An Arginine Near the Start of the Chain: Designing a Minibinder for dTDP-4-dehydrorhamnose 3,5-epimerase

An arginine sits second in this target's chain, on a strand whose edge is open to a partner. It is long and positively charged, and it can be approached in two ways: acids can pair with its charge, and flat or greasy side chains can lie along its length. Around it are a strand with acids at its far end, a helix with a greasy face, and a loop carrying both charged and greasy residues.

The target was dTDP-4-dehydrorhamnose 3,5-epimerase, an enzyme of bacterial rhamnose synthesis. The binder was a 69-residue minibinder.

Target sequence: MRIQIEENIGKIEGLTLIIPEIIRDNKGTFMETFNGQALNSVGLSSKFVQDNQVFNIGSVLRGLHVNINNPQAKLIRVLNGSIFDVVVDLRKSSSTYTKWYGVELNSENRKQLYIPEGFAHGYYVQSNTAEVLFKVTTHWVPNDEIGIAWDSKELGIQWPLKDRTKPIMNEKDANNKSFVDIFGKR
Starting binder sequence: QPEIQVVKIEDKDPRGVVLRTRYVVIIGDDPESDRALAAAAREAKTVAEGLRIFQAFTDEYSRRRAARQ

Modelled complex:
């Protein structure tokens, strides 16, 4: 397998972009979407223990979510469609604490986002539908996940919202407390 | 035993400040092609050049794989 890995994207330490080689032949395409040795060769953990797959219909917005008691790294890829994937650095000792970064992940660009522990994560669906796969380094644990308001003013996230549509959210994500209400001022 | 080759490519500004860092990671079964890719990628001056090199080697590998079918 051959992959490209871009480290420290957005000038945020550990935030990593992964772009697998795609092989095209007379039968279609082949892509090795996960290789633990490749991740380890550049200092990334490959110890993912659970995969989650989400099918989204419409302009869905999910997040922001962070795991507190069982810190979690994530590897995000899009099987079909397009999302604007957002992270916020919540590592208090980081030089980029509270900085956000957004990137388009879609089936055409084949980009995957490796999100270290200590980040909040969310995404906004830009296509009619999107199918998203998450690899995570810790199992789901009840009450471990904290929700943070997607539109927290202090974070200043520039979501590419469609002008005439409100994002579709579940009740929990629509009613999360702001960043300041949860974590205080920077 | 497959060889793991990691090639680091950096975009720098005129002052030498690193703007982008990309790795080309090769865990391959085609030693001649894999070493040629790694050697070519080591000569890349920019991430954009590295991408072009990577794509050229991917296209060649795809052609050889199609010919074996």
């Amino acid at each position: 397998m051959r992959i490209q890995i871009e480290e420290n994207i957005g000038k945020i330490e550990g935030l990593t972009l992964i772009i697998p080689e795609i092989i095209r032949d007379n039968k279609g395409t082949f892509m090795e979407t996960f290789n633990g040795q490749a991740l380890n060769s550049v200092g990334l953990s490959s110890k993912f223990v659970q995969d989650n797959q989400v099918f989204n219909i419409g302009s869905v917005l999910r997040g922001l979510h962070v795991n507190i008691n069982n810190p979690q790294a994530k590897l995000i890829r899009v099987l079909n469609g397009s999302i604007f994937d957002v992270v916020v650095d919540l590592r208090k000792s980081s030089s980029t604490y509270t900085k956000w970064y957004g990137v388009e992940l879609n089936s055409e660009n084949r980009k995957q986002l490796y999100i270290p522990e200590g980040f909040a994560h969310g995404y906004y669906v830009q296509s009619n539908t999107a199918e998203v796969l998450f690899k995570v380094t810790t199992h789901w644990v009840p009450n471990d996940e904290i929700g943070i308001a997607w539109d927290s003013k202090e974070l200043g996230i520039q979501w590419p919202l469609k002008d005439r549509t409100k994002p579709i959210m579940n009740e929990k994500d629509a009613n999360n407390k702001s960043f300041v209400d949860i974590f205080g001022k920077r | 035993q497959p060889e793991i080759q990691v090639v680091k490519i950096e975009d720098k500004d005129p002052r030498g400040v690193v703007l982008r860092t990309r790795y080309v990671v090769i865990i391959g079964d085609d030693p001649e092609s894999d070493r040629a890719l790694a050697a070519a990628a080591r000569e890349a001056k920019t991430v954009a050049e590295g991408l072009r090199i990577f794509q050229a080697f991917t296209d060649e590998y795809s052609r050889r794989r199609a010919a074996r079918q």

All structures here were computed, and so were the outcomes: a model's own confidence in the interface stood in for binding, and nothing was measured.

In the starting model, the binder's second strand ran beside target residues M1 to E7. Binder T21, Y23, V25 and I27 made backbone H-bonds to target E7, I5, I3 and M1. Binder D34 formed a salt bridge with that distinctive arginine, target R2, while F54 and Y61 on the binder's second helix covered R2, I3 and I23. Each round was compared with the working design, meaning the best so far.

The first round paired L19Y with A66G. Predicted binding was weaker, and the working design stayed as it was. Binder L19 had only grazed target K11, and A66 had only grazed D25. The model could not place the altered binder reliably, so the new contacts are unknown. Glycine loosens helices, which may have contributed, but the pair cannot be separated.

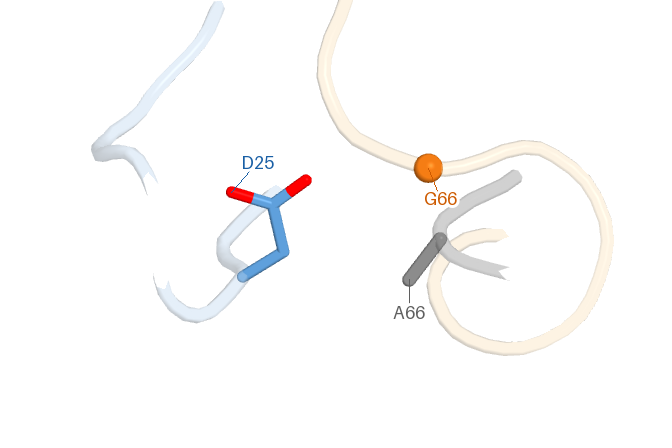
Binder change A66G near target D25, with the old side chain in gray, the new one in orange and the target in blue. The close-ups each come from a single predicted structure, whose polar contacts are dashed; the text follows the consensus of the predictions, so the two can differ.

Next came T21H+R22K, on the strand facing the target's acids. This too gave weaker predicted binding, and neither change was kept. Binder T21 had held a backbone H-bond to E7, while R22 had bonded to Q4 and paired with E6. Lysine keeps the positive charge, so loss of charge at 22 is not the explanation. With no dependable pose, the contacts could not say more.

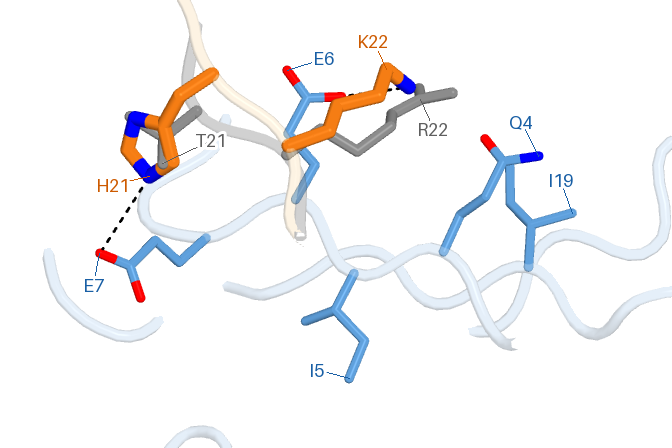
Binder changes T21H and R22K beside target Q4, I5, E6, E7 and I19.

L51R was then tried alone, on the second helix. Predicted binding was far weaker, and the leucine stayed. Binder L51 had made only slight contact with target Q4. The model gave no reliable position for the arginine, though a long charged chain may have been hard to accommodate with R22 also reaching Q4.

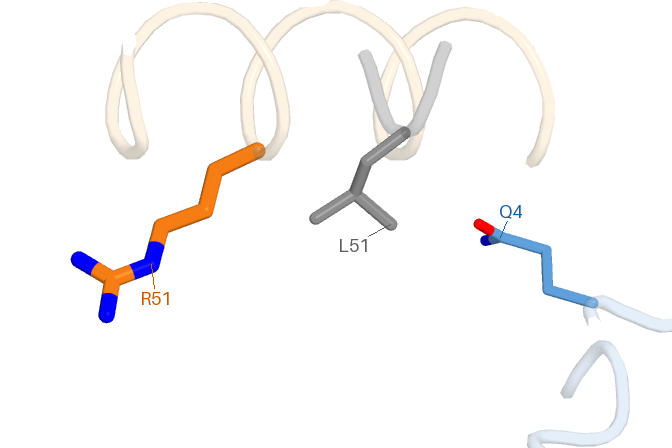
Binder change L51R near target Q4, with the variant laid onto the earlier design's pose.

S62T was a smaller change, adding a single methyl group while keeping the hydroxyl. Even so, predicted binding was far weaker, and the serine remained. Its side chain had made an H-bond to the backbone of target R24. The likeliest reading is that there was little room for extra bulk, although the uncertain pose could not confirm it.

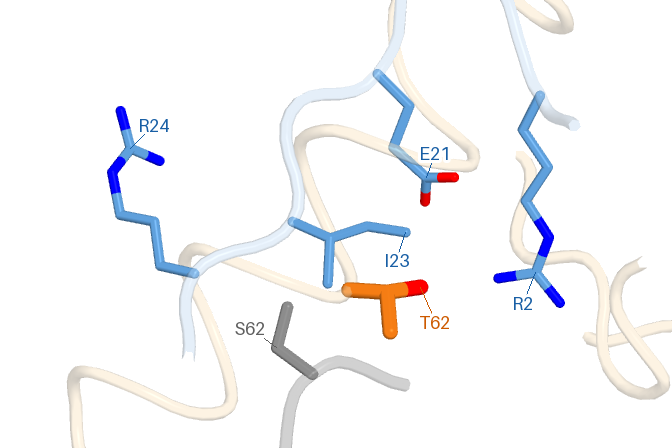
Binder change S62T near target R2, E21, I23 and R24, with the variant laid onto the earlier design's pose.

The following round combined F54N with S62F. Predicted binding was again far weaker, so the working design was unchanged. Binder F54 had lain across target R2, I3, Q4 and E21, and asparagine is too small and polar to replace that broad greasy surface. Phenylalanine at 62 also gave up the serine's hydroxyl. Either loss could matter, and the round did not isolate them.

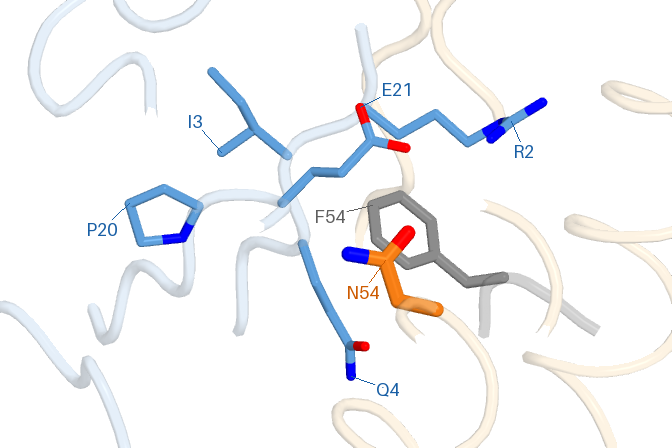
Binder change F54N near target R2, I3, Q4, P20 and E21.

R20Y+I27L altered both ends of the pairing strand. The result was far weaker predicted binding, and both original residues stayed. Binder R20 had formed a salt bridge with target E6, which tyrosine, being uncharged, could not keep. Binder I27 had rested against Q37 and A38 while its backbone bonded to M1. Leucine is equally greasy, so its part in the result is unclear.

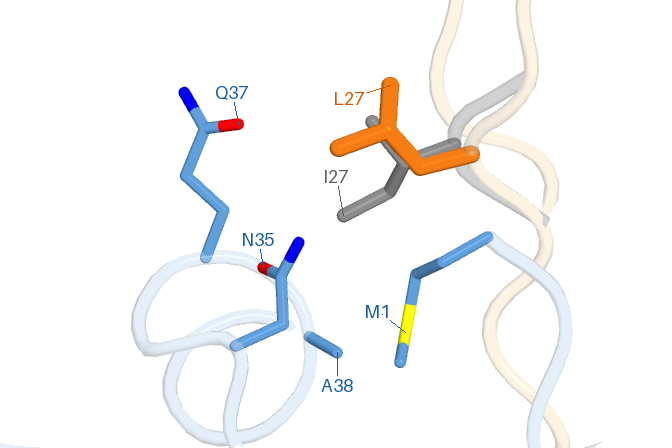
Binder change I27L near target M1, N35, Q37 and A38, with the variant laid onto the earlier design's pose.

Position 20 changed again in R20H+A66I. Predicted binding was weaker, and the working design held. Histidine is shorter than arginine and less reliably charged, so a weaker hold on target E6 is plausible. Isoleucine at 66 put more bulk near D25, and its share of the loss could not be told apart.

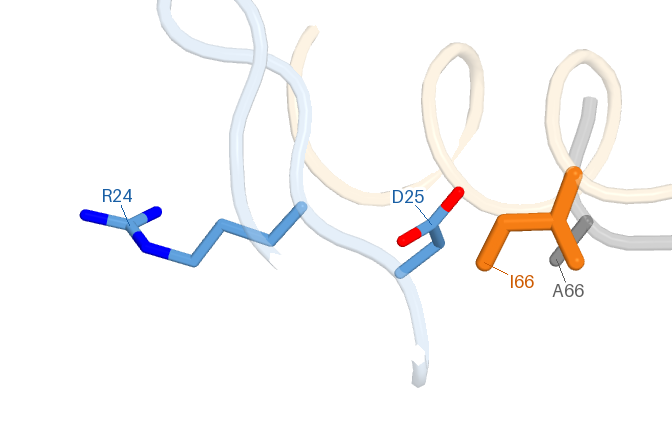
Binder change A66I near target R24 and D25.

Y61R swapped an aromatic ring for a positive charge on the second helix. Predicted binding was far stronger, and R61 entered the working design. The tyrosine had covered target I23. The arginine instead formed a salt bridge with E21 and lay along R2, despite the like charges there. The attraction to E21 probably outweighed that repulsion, and since this was the only change, the gain belongs to it.

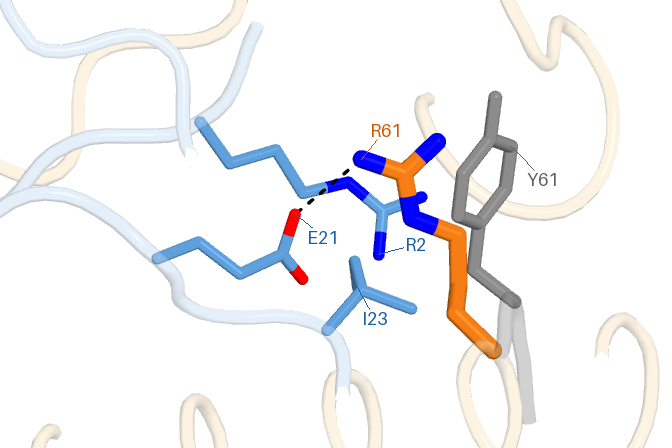
Binder change Y61R near target R2, E21 and I23.

With R61 in place, I4K was tested on the first strand. Predicted binding was far weaker, and I4 was retained. In this working design the isoleucine had only brushed target Q37 and S41, and the lysine kept just a faint touch on S41. Binder R20 also lost its packing against E6. A charged chain seems a poor replacement for a greasy one here, though such small contact changes do not explain so large a drop.

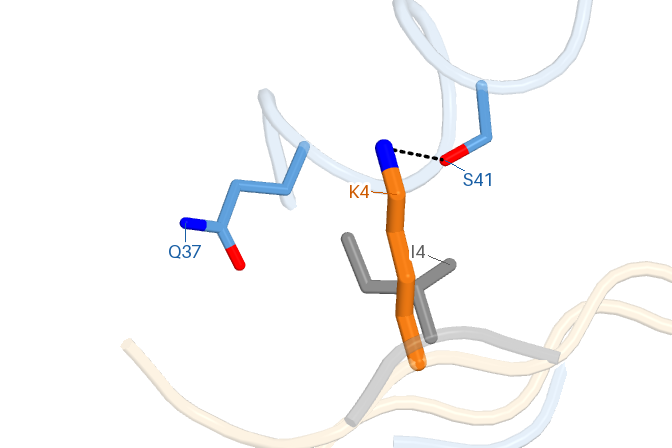
Binder change I4K near target Q37 and S41.

R22L+A41L came next, one change facing the target and the other away from it. Predicted binding was stronger, and both leucines joined the working design. Binder L22 still packed on target Q4 but gave up the arginine's H-bond and its salt bridge with E6. Elsewhere, binder I27 gained contact with M1, L51 with Q4 and R61 with I23, while R20 lost its packing on E6. Residue 41 had no steady target contact before or after, so any help from it would have been indirect. The two contributions remain unseparated.

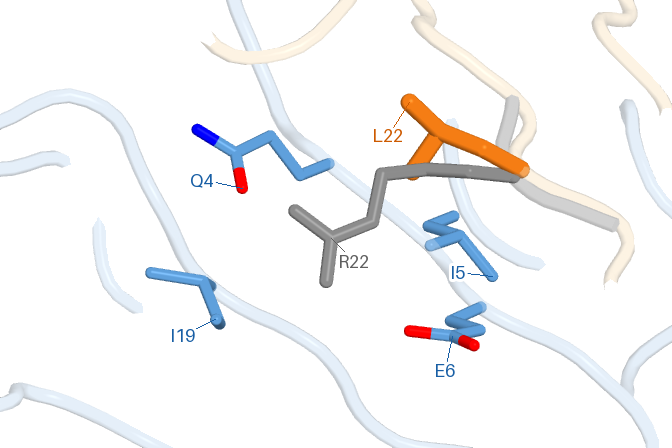
Binder change R22L near target Q4, I5, E6 and I19.

The arginine at 51 returned in L51R+E60A. This time predicted binding was essentially unchanged, so the pair was not adopted. Binder R51 made an H-bond to target Q4 and a salt bridge with E6, but contacts from I26 and S33 to R2, and from I27 to M1, disappeared. With leucine now at 22, the new arginine may have had freer access to E6. E60A touched nothing on the target, yet its influence cannot be excluded.

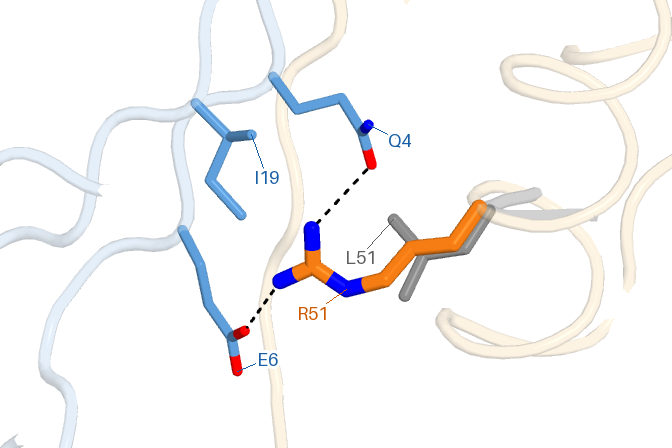
Binder change L51R near target Q4, E6 and I19.

V25T+F54M tested two greasy positions together. Predicted binding was far weaker, and neither change was carried forward. Binder V25 had packed on target I3 and A38, where threonine's hydroxyl is probably less welcome. Methionine at 54 is greasy but lacks the flat ring that had covered R2, I3, Q4 and E21. No trustworthy pose emerged to show which mattered more.

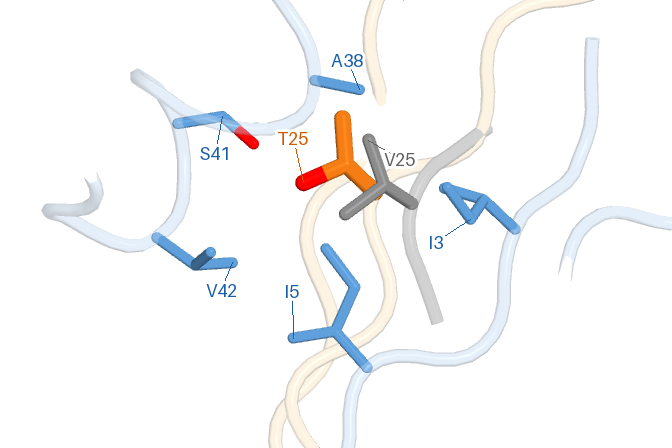
Binder change V25T near target I3, I5, A38, S41 and V42, with the variant laid onto the earlier design's pose.

I27Y placed a large ring at the end of the strand. Predicted binding was weaker, and I27 stayed. The backbone H-bond to target M1 survived, and the tyrosine even gained contacts with I3, E32 and N35, including an H-bond to E32. It lost Q37, however, and binder F54 lost I3. On contacts alone the result is surprising, and they do not explain it.

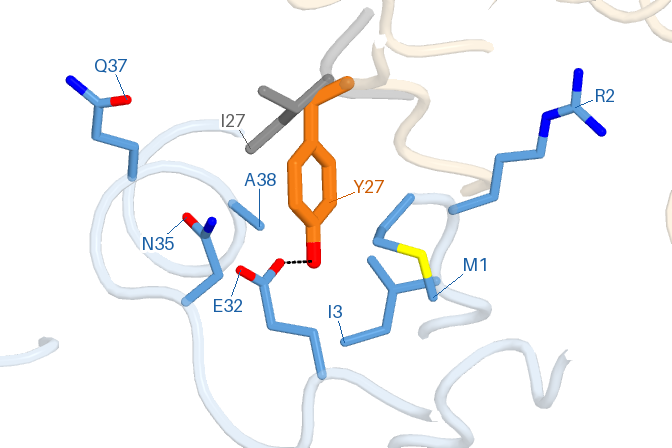
Binder change I27Y near target M1, R2, I3, E32, N35, Q37 and A38.

V25I+T58I added greasy bulk at two sites. Predicted binding was far weaker, and the working design was left alone. Binder I25 kept its backbone H-bond to target I3 and reached I5 as well. I58 still packed on E21 but, having no hydroxyl, lost the H-bond to it. Binder D29 gained a salt bridge with R2, and F57 packed there too, while S33 and L37 let go of R2. The lost H-bond may have hurt, but the changes were not tested apart.

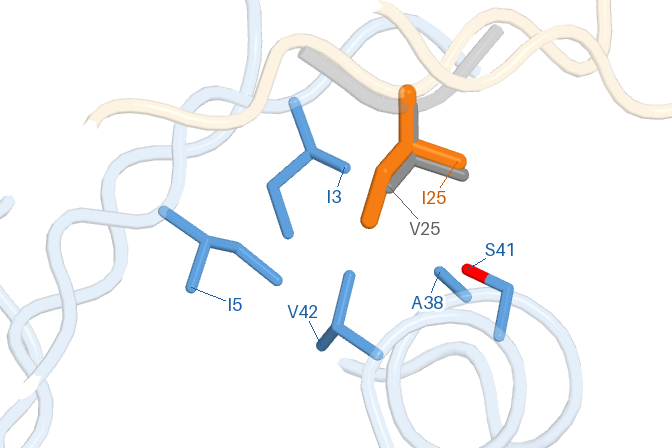
Binder change V25I near target I3, I5, A38, S41 and V42.

I4K was then repeated, now with the leucines at 22 and 41. Predicted binding was weaker, and the isoleucine was kept. Binder K4 exchanged packing on target Q37 for packing on S41. D29 gained a salt bridge with R2, but I26 and S33 lost their contacts there, and I27 lost M1. As before, a lysine appeared ill suited to a place that had held a greasy side chain.

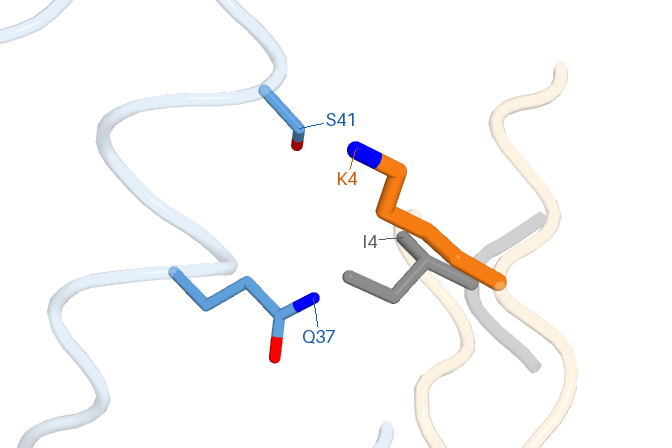
Binder change I4K near target Q37 and S41, in the design carrying L22 and L41.

The overall best was therefore the starting binder with Y61R, R22L and A41L, and its predicted binding was far stronger than the start's.

Final binder sequence: QPEIQVVKIEDKDPRGVVLRTLYVVIIGDDPESDRALAAALREAKTVAEGLRIFQAFTDERSRRRAARQ

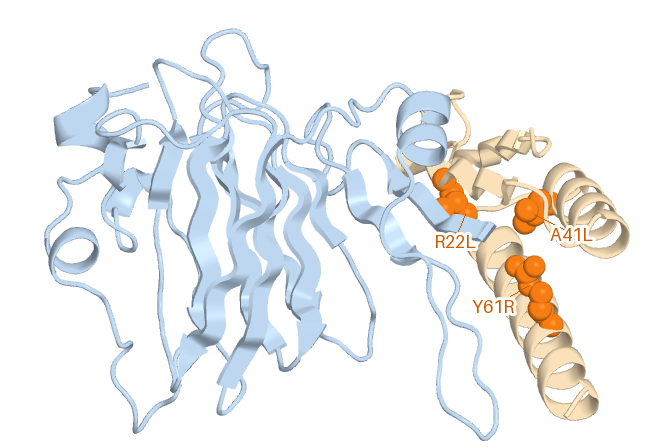
The whole final complex, with the target in pale blue, the binder in pale orange and the side chains that differ from the start as orange spheres.

What, then, does this target want from a binder? The predictions favor a strand laid along M1 to E7, with backbone H-bonds from binder positions 21, 23, 25 and 27. Along that strand, keep valine at 25 and isoleucine at 27: no replacement tried at either helped, though those at 25 always came with a partner. Keep a greasy residue at 4 too, since lysine lost ground both times.

At 20, arginine suits the acid E6, and both substitutes coincided with losses, each in a pair. At 22, leucine against Q4 is favored, but only as tested with L41. At 51, leucine is the safer choice: arginine did badly alone in the starting design and merely broke even later, alongside E60A.

The second helix supplied the clearest lesson. Arginine at 61 suits E21 and can lie along R2. Nearby, keep a small serine at 62 for the backbone of R24, and a broad aromatic at 54, though the evidence at 54 comes only from pairs. Threonine at 58 keeps an H-bond to E21 that isoleucine cannot make. For R2 itself, the final model used binder D34 for charge, S33 for an H-bond and L37 for packing; those three were never varied, so their value remains an inference from the pose.